Design review of a nanobody against a CaMKII association-domain protein

The starting design was a 122-residue nanobody (VHH) modelled against a Deferribacterales protein containing a calcium/calmodulin-dependent protein kinase II (CaMKII) association domain. All structures and outcomes here were computed rather than measured.

Target sequence: MNEKSLWKFLEKHLNAIYSGDFKTYEETSHKDLTLYEWFVAPHRIEGLSFHKFMMENNWASTHDGFNIHLTNKKAQVYNDTAILTYTLIISYKNEGKIEHKVVNETRVVIKFGNTLKVVHVHKSPGK

Starting design: QVQLVESGGGLVQPGGSLRLSCAASGFLFSKQLTGWYRQAPGKQRELVARFITPDEAYYADSVKGRFTISGDNAKNTVYLQMNSLKPEDTAVYYCNALKFISLDGVVFREYWGQGTQVTVSS

Structure prediction before any mutation:
Amino acid sequence: MNEKSLWKFLEKHLNAIYSGDFKTYEETSHKDLTLYEWFVAPHRIEGLSFHKFMMENNWASTHDGFNIHLTNKKAQVYNDTAILTYTLIISYKNEGKIEHKVVNETRVVIKFGNTLKVVHVHKSPGK
Amino acid sequence: QVQLVESGGGLVQPGGSLRLSCAASGFLFSKQLTGWYRQAPGKQRELVARFITPDEAYYADSVKGRFTISGDNAKNTVYLQMNSLKPEDTAVYYCNALKFISLDGVVFREYWGQGTQVTVSS
């Protein structure tokens, strides 16, 4: 695995989430996915069901107008396993104002044959 | 305007049962991440139960097996069935909802009810 291809894969995966493209999100995720997402529950979440439900049911009030930017990027590669850490900056329009959200994220990516899949996600609040 | 109104609290003996209700106006519970928190005197507010999807719920370890979250979309109401109540369940119980703005879930607004008192004592 090379670092450029890992960040390209991550961009594909993140763009699927923010555009509500569940097919691509599912294709880039392992079925055994685990997540820590503090806003859902204070314990490990398993599988794709939460994000599937959000994407299929339009739970978000706004689908367009988001800009995402990755900073503080680091890739740690160990054979077929990569740990990607970064700070995500999300810009969006809310009630006529431009607002920003900062989230620190870890995604663990494994190569399975010729494909990459996200197997673990950890999110924590940023500034 | 979003309003969440809890009801069903009260005084109950250890081992007893109560059912809390939370009625919403200004949005649909079926479209939001909905749950129950509690706060005992001198303690931090803690998540007790939360719908993750319509078919999946989180429960705190301290209430698992005794409490059940459920909903009635026709009444736009969420319930907390509390069985086998213990003195340590004494707290103000709050209805909570997250209205997501982003599909990744990290951008959201949070709404709270005013709370309903539950007291478990002999």
């Amino acid at each position: 695995m090379n670092e450029k291809s890992l960040w390209k894969f991550l961009e594909k995966h993140l763009n699927a989430i923010y555009s509500g493209d569940f097919k691509t999100y599912e294709e880039t995720s392992h079925k055994d996915l685990t997540l820590y997402e503090w806003f859902v529950a204070p314990h490990r979440i398993e599988g794709l069901s939460f994000h599937k439900f959000m994407m299929e049911n339009n739970w978000a009030s706004t689908h367009d107008g988001f800009n995402i930017h990755l900073t503080n990027k680091k890739a740690q590669v160990y054979n077929d396993t990569a740990i990607l850490t970064y700070t995500l900056i999300i810009s969006y329009k809310n009630e006529g104002k431009i607002e920003h959200k900062v989230v620190n994220e870890t995604r663990v990516v494994i190569k399975f044959g010729n494909t990459l899949k996200v197997v673990h996600v950890h999110k924590s609040p940023g500034k | 305007q979003v309003q969440l109104v809890e009801s069903g609290g009260g005084l109950v003996q250890p081992g007893g049962s109560l059912r809390l209700s939370c009625a919403a106006s200004g949005f649909l519970f079926s479209k939001q991440l909905t749950g129950w928190y509690r706060q005992a005197p001198g303690k931090q507010r803690e998540l007790v139960a939360r719908f993750i999807t319509p078919d999946e719920a989180y429960y705190a370890d301290s209430v698992k097996g005794r409490f059940t979250i459920s909903g009635d979309n026709a009444k736009n109401t969420v319930y907390l069935q509390m069985n086998s109540l213990k003195p340590e369940d004494t707290a103000v119980y709050y209805c909570n909802a997250l209205k997501f703005i982003s599909l990744d879930g990290v951008v959201f607004r949070e709404y709270w009810g005013q709370g309903t008192q539950v007291t478990v004592s002999s």

Numbering is sequential along each chain, not by an antibody scheme. The binder's CDR2 lay across the target's Val40 to His43 loop and the helix bearing Phe50 and Phe53, while CDR1 touched target Trp59. CDR3 gathered Leu98, Phe100, Val106 and Phe108 around target Phe39, and extended to the target's Tyr18, Tyr92 and Lys123. This design was the first lead.

In the D104E variant, the predicted interaction with the target was preserved. The longer CDR3 side chain formed salt bridges with target Arg107 and Lys123, but gave up a hydrogen bond to Tyr18 and remained near the like-charged Glu105. Gains and losses may have cancelled, and the substitution was not kept.

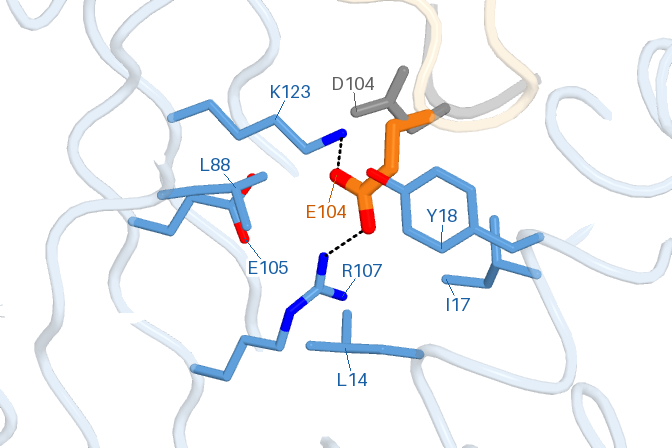
D104E near target Tyr18, Arg107 and Lys123, with the old side chain gray, the new one orange and target residues blue. Throughout, dashed lines are the polar contacts of just the one model drawn; the description keeps to bonds found in a majority of the models.

Computed binding strength for the S30K, V106D, V107Y variant seemed far lower than for the current lead. No reliable pose emerged. Ser30 in CDR1 had been peripheral, whereas the two CDR3 valines had rested against target residues including Phe39, Val103 and Tyr92. Charge and bulk may have disturbed that packing, but no single substitution could be blamed.

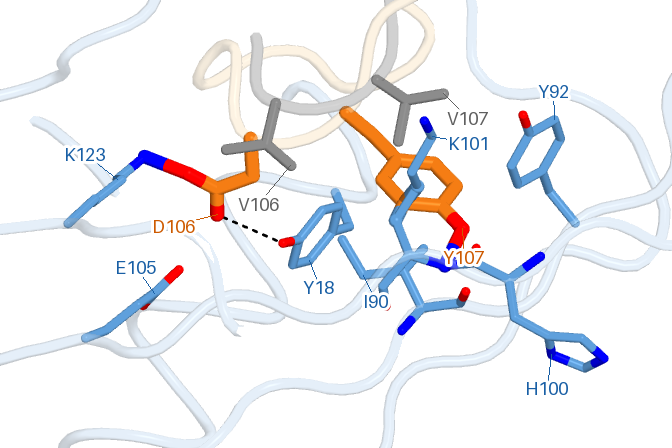
V106D and V107Y, with target Tyr18, Tyr92, Lys101 and Lys123.

The G105Y variant was predicted to be a worse binder than the current lead. The CDR3 glycine had only grazed target Phe39 and Met54, and tyrosine packed against both and His51. However, binder Phe100 lost target Phe50, and the contacts of binder Leu103 shifted, suggesting that the loop made room for a side chain at some cost.

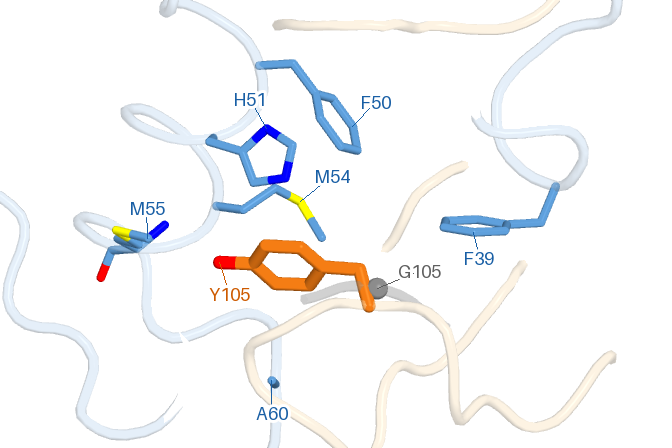
G105Y among target Phe39, His51 and Met54.

The R109N mutant was expected to bind about as the current lead did. Shortening this CDR3 residue removed a hydrogen bond to target Asn94 and a salt bridge to Glu95, leaving no lasting contact. Those polar links apparently contributed little, perhaps because water competed for them. The lead stayed unchanged.

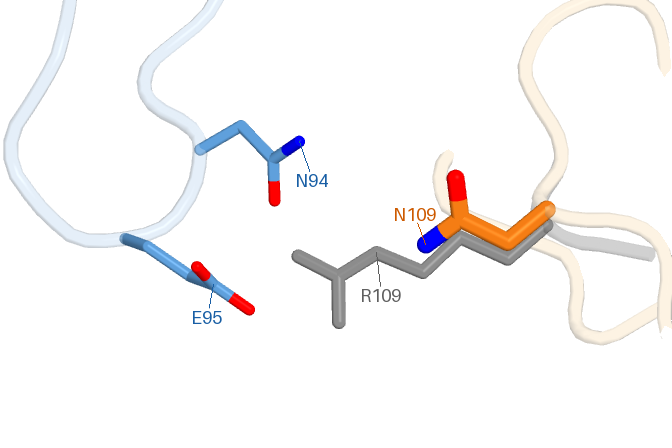
R109N beside target Asn94 and Glu95.

The prediction was that L103Y, V106A and F108Y together strengthened binding. In CDR3, Leu103 had touched target Ala60 and His63, whereas the tyrosine spread across Ile17, Gly20, Met54, Met55, Asn58 and Ala60, a largely nonpolar surface suited to a ring. Binder Tyr108 kept target Phe39 and added a hydrogen bond to Trp38, while binder Ala106 surrendered most of the valine's packing. The credit could not be divided, and all three were carried forward.

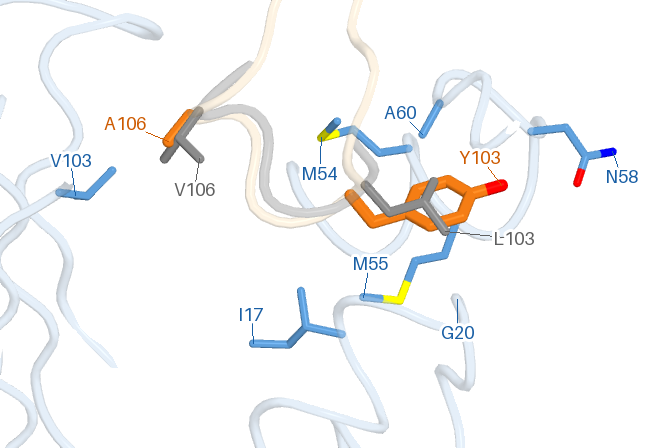
L103Y and V106A, with target Ile17, Met54, Met55 and Val103.

Once L33E, I52E, V107A and Y108L were made, the modelled interaction was severely undermined. The binder could no longer be placed with confidence. Its Leu33 in CDR1 had touched target Trp59, and its Ile52 in CDR2 had covered target Val40 and Phe50, all plausibly poor partners for carboxylates. The CDR3 substitutions also trimmed side chains that had met target Tyr92 and Phe39, so the damage may have been shared.

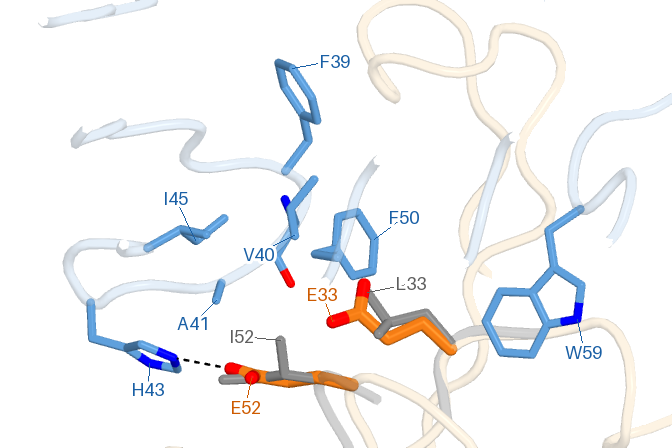
I52E and L33E, with target Val40, Phe50 and Trp59.

In the G105Q, A106L, R109F variant, the predicted interaction was greatly weakened. All three CDR3 positions gained contact: glutamine hydrogen-bonded to target His51, leucine reached Phe39, Leu88, Ile90 and Val103, and phenylalanine met Asn94. Yet binder Ser30, Lys31 and Arg50 lost hydrogen bonds, so a bulkier CDR3 may have unsettled the other loops.

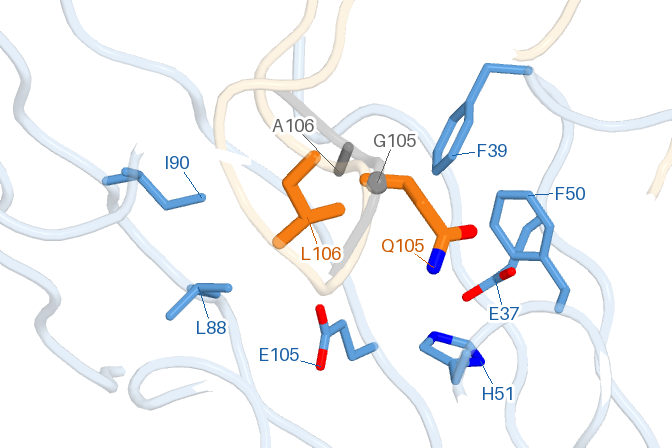
A106L and G105Q near target Phe39, His51, Leu88 and Ile90.

Predicted binding strength for the Q32E, Y58N, D104I, A106L variant was far lower than for the current lead. Binder Tyr58 had covered target Ala41, Pro42 and His43, and binder Asp104 had bonded to target Tyr18 and Lys123, while the other two positions had made little contact. Losing the ring or those polar links could have mattered, but without a dependable pose the cause stayed open.

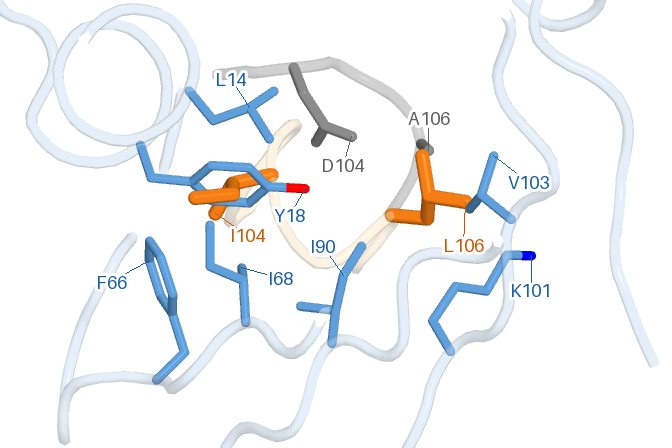
D104I and A106L laid onto the earlier design's pose, with target Tyr18, Ile90 and Val103.

The Y108L variant was computed to be a far worse binder than the current lead. Leucine still touched target Phe39 but could not hydrogen-bond to Trp38, and binder Ser30, Lys31 and Arg50 again lost hydrogen bonds. Since phenylalanine had served here originally, the ring itself may have helped seat the binder.

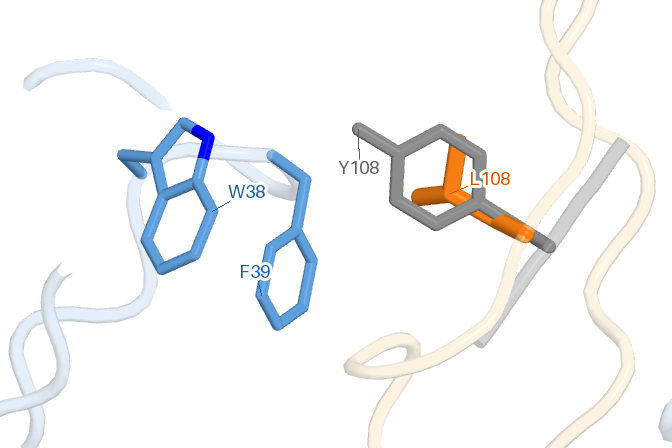
Y108L beside target Trp38 and Phe39.

The K31D, T53A, L98I, Y103W mutant was expected to bind far less avidly than the current lead. Of the tyrosine's broad patch, tryptophan retained only target Gly20 and Met55, perhaps because it was too large. The other substitutions respectively removed a hydrogen bond to target Asn57, removed packing against Phe53 and loosened contact with Phe39, so all three CDRs gave something up.

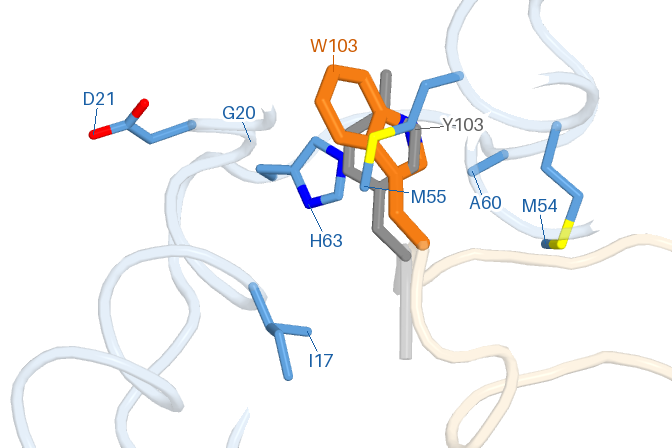
Y103W among target Ile17, Gly20, Met54 and Met55.

The prediction was that S102T strengthened binding. Both serine and threonine lay against target Tyr18, so the contacts did not explain the gain. The branched side chain may have steadied CDR3. The substitution joined the current lead.

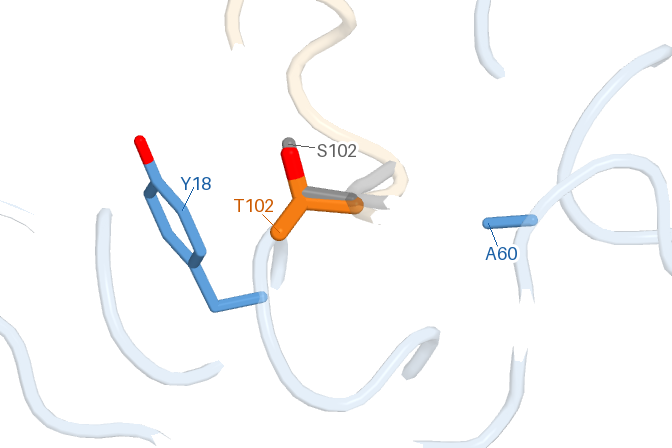
S102T with target Tyr18 and Ala60.

Once T53L, F100T, A106D and R109H were made, the modelled interaction stayed about level with the current lead. Binder Thr100 lost the ring's packing against target Phe39 and Phe50, while binder Asp106 gained a hydrogen bond to target Tyr18 and a salt bridge to Lys123. The new leucine added target Ser49, and the histidine exchanged a salt bridge to target Glu99 for a hydrogen bond to Asn94. These effects may have offset one another, and none of the substitutions was kept.

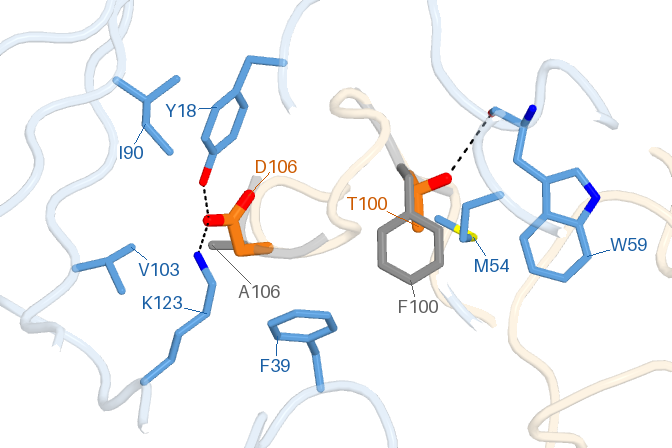
F100T and A106D, with target Tyr18, Phe39, Met54 and Lys123.

In the Q32A, E56P, I101L, D104G variant, the predicted interaction was strengthened. Binder Gly104 hydrogen-bonded to target Tyr18 and Lys123 through its backbone, giving up a salt bridge but also removing a negative charge near target Glu105. Binder Leu101 kept target Tyr92 and added Phe66, though a backbone bond to Ser61 went. Binder positions 32 and 56 made little contact before or after. Relief of repulsion and better packing were both plausible causes, neither isolated. All four were carried forward.

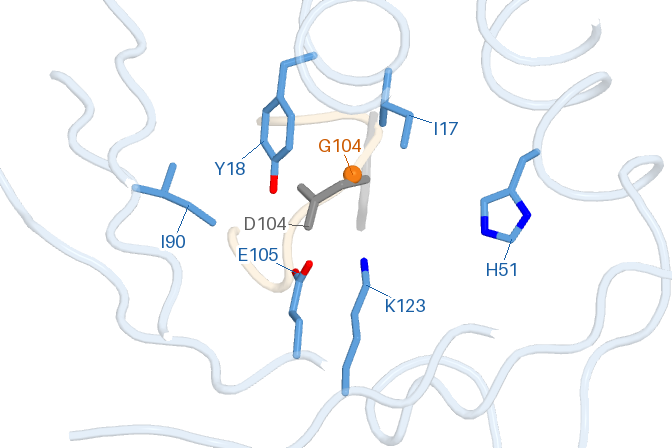
D104G near target Tyr18, Glu105 and Lys123.

Computed binding strength for the D55N, F100L, G104P variant seemed lower than for the current lead. Asn55 in CDR2 preserved the hydrogen bond to target Ser49, but binder Leu100 no longer reached target Phe39. Proline, which lacks a backbone NH, found new packing but lost the bond to target Tyr18, and neighbouring binder Tyr103 shed part of its patch. A stiffer turn or the missing ring could have been responsible.

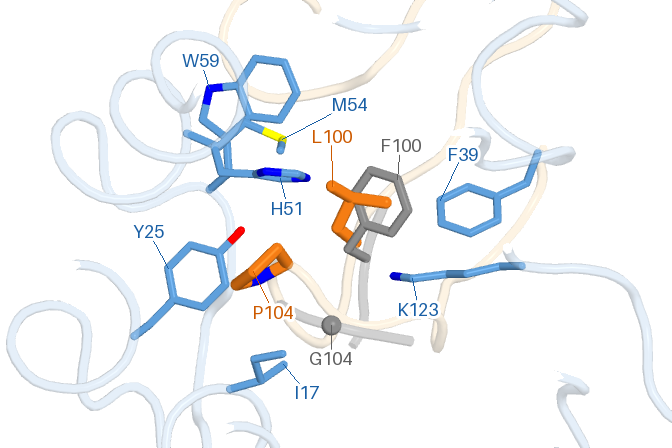
G104P and F100L, with target Ile17, Phe39, His51 and Met54.

The Y103F variant was predicted to be about as good a binder as the current lead. Phenylalanine lost the hydrogen bond to the backbone of target Ala60 and contact with Ile17 and Trp59, but covered the rest of the patch. This suggested that the ring mattered more than the hydroxyl. Tyrosine was retained.

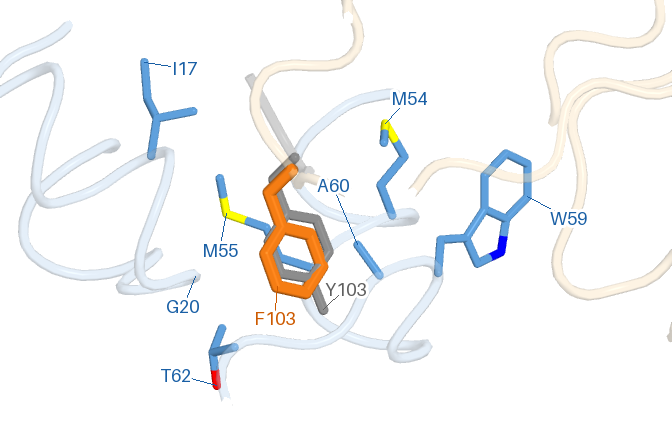
Y103F among target Met54, Met55, Ala60 and Thr62.

The L33I, R50I, Y58S, L101M mutant was expected to bind far less avidly than the current lead. Binder Ile33 kept the leucine's partners. In CDR2, however, Ile50 lost the hydrogen bond to the backbone of target Val40, and the serine largely uncovered target Ala41 to His43. Binder Met101 also relinquished packing against target Phe66 and Tyr92. A looser hold at both sites was the likely cost.

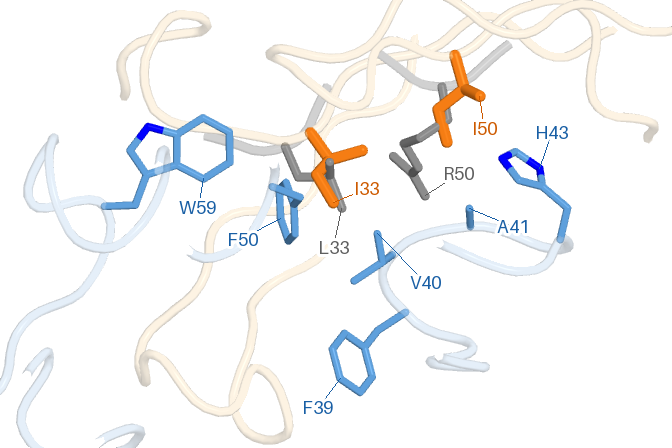
L33I and R50I near target Val40, Ala41, His43 and Phe50.

The prediction was that P54Y, Y58K, K99H and Y103G together greatly weakened binding. Glycine left the target patch around Met54 and Met55 without its ring. In CDR2, the new tyrosine lost the proline's contacts with target Ser49 and Phe53, and lysine merely brushed His43. Binder His99 touched target Trp59 without the former hydrogen bond. The whole pose shifted, obscuring individual effects.

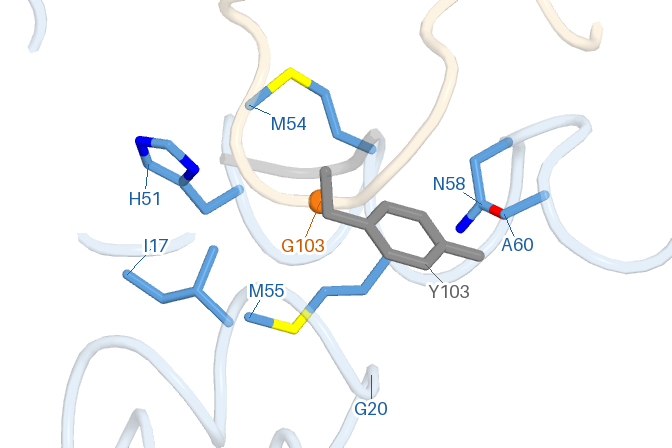
Y103G with target Gly20, His51, Met54 and Met55.

The best design overall carried Q32A, E56P, I101L, S102T, L103Y, D104G, V106A and F108Y. It had a confidently modelled interface and was predicted to bind far better than the start.

Final design: QVQLVESGGGLVQPGGSLRLSCAASGFLFSKALTGWYRQAPGKQRELVARFITPDPAYYADSVKGRFTISGDNAKNTVYLQMNSLKPEDTAVYYCNALKFLTYGGAVYREYWGQGTQVTVSS

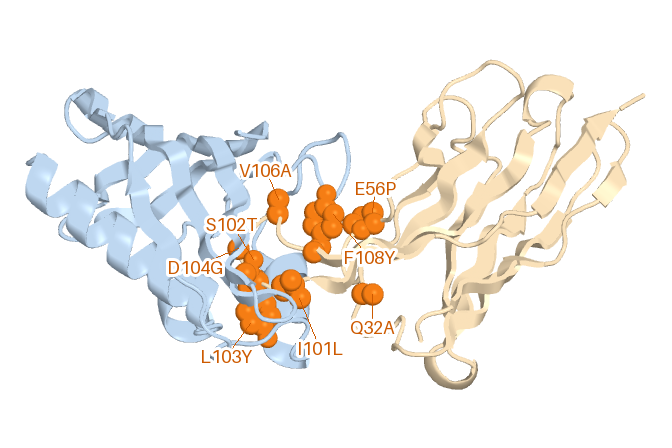
The final complex, with the target pale blue, the binder pale orange and side chains that differ from the start as orange spheres.

The predictions favored a binder with aromatic CDR3 anchors: tyrosine or phenylalanine at 103 against target Met54 and Met55, and tyrosine at 108 against target Phe39. They preferred threonine to serine at binder position 102. The best loop also had Leu101 against target Phe66 and Tyr92, and a compact Gly104, Gly105, Ala106 stretch whose backbone engaged target Tyr18 and Lys123, although most of that evidence came from combined substitutions. Binder position 109 was tolerant, and Phe100 was replaceable in one combination.

Outside CDR3, combined variants supported keeping binder positions 33 and 52 nonpolar against target Val40 and Phe50, and keeping binder Arg50 and Tyr58 on the target's Val40 to His43 loop. The predictions argued most directly against leucine at binder position 108 and a bulky residue at 105, and more tentatively against tryptophan or glycine at 103, proline or isoleucine at 104, and acidic residues at 33 and 52.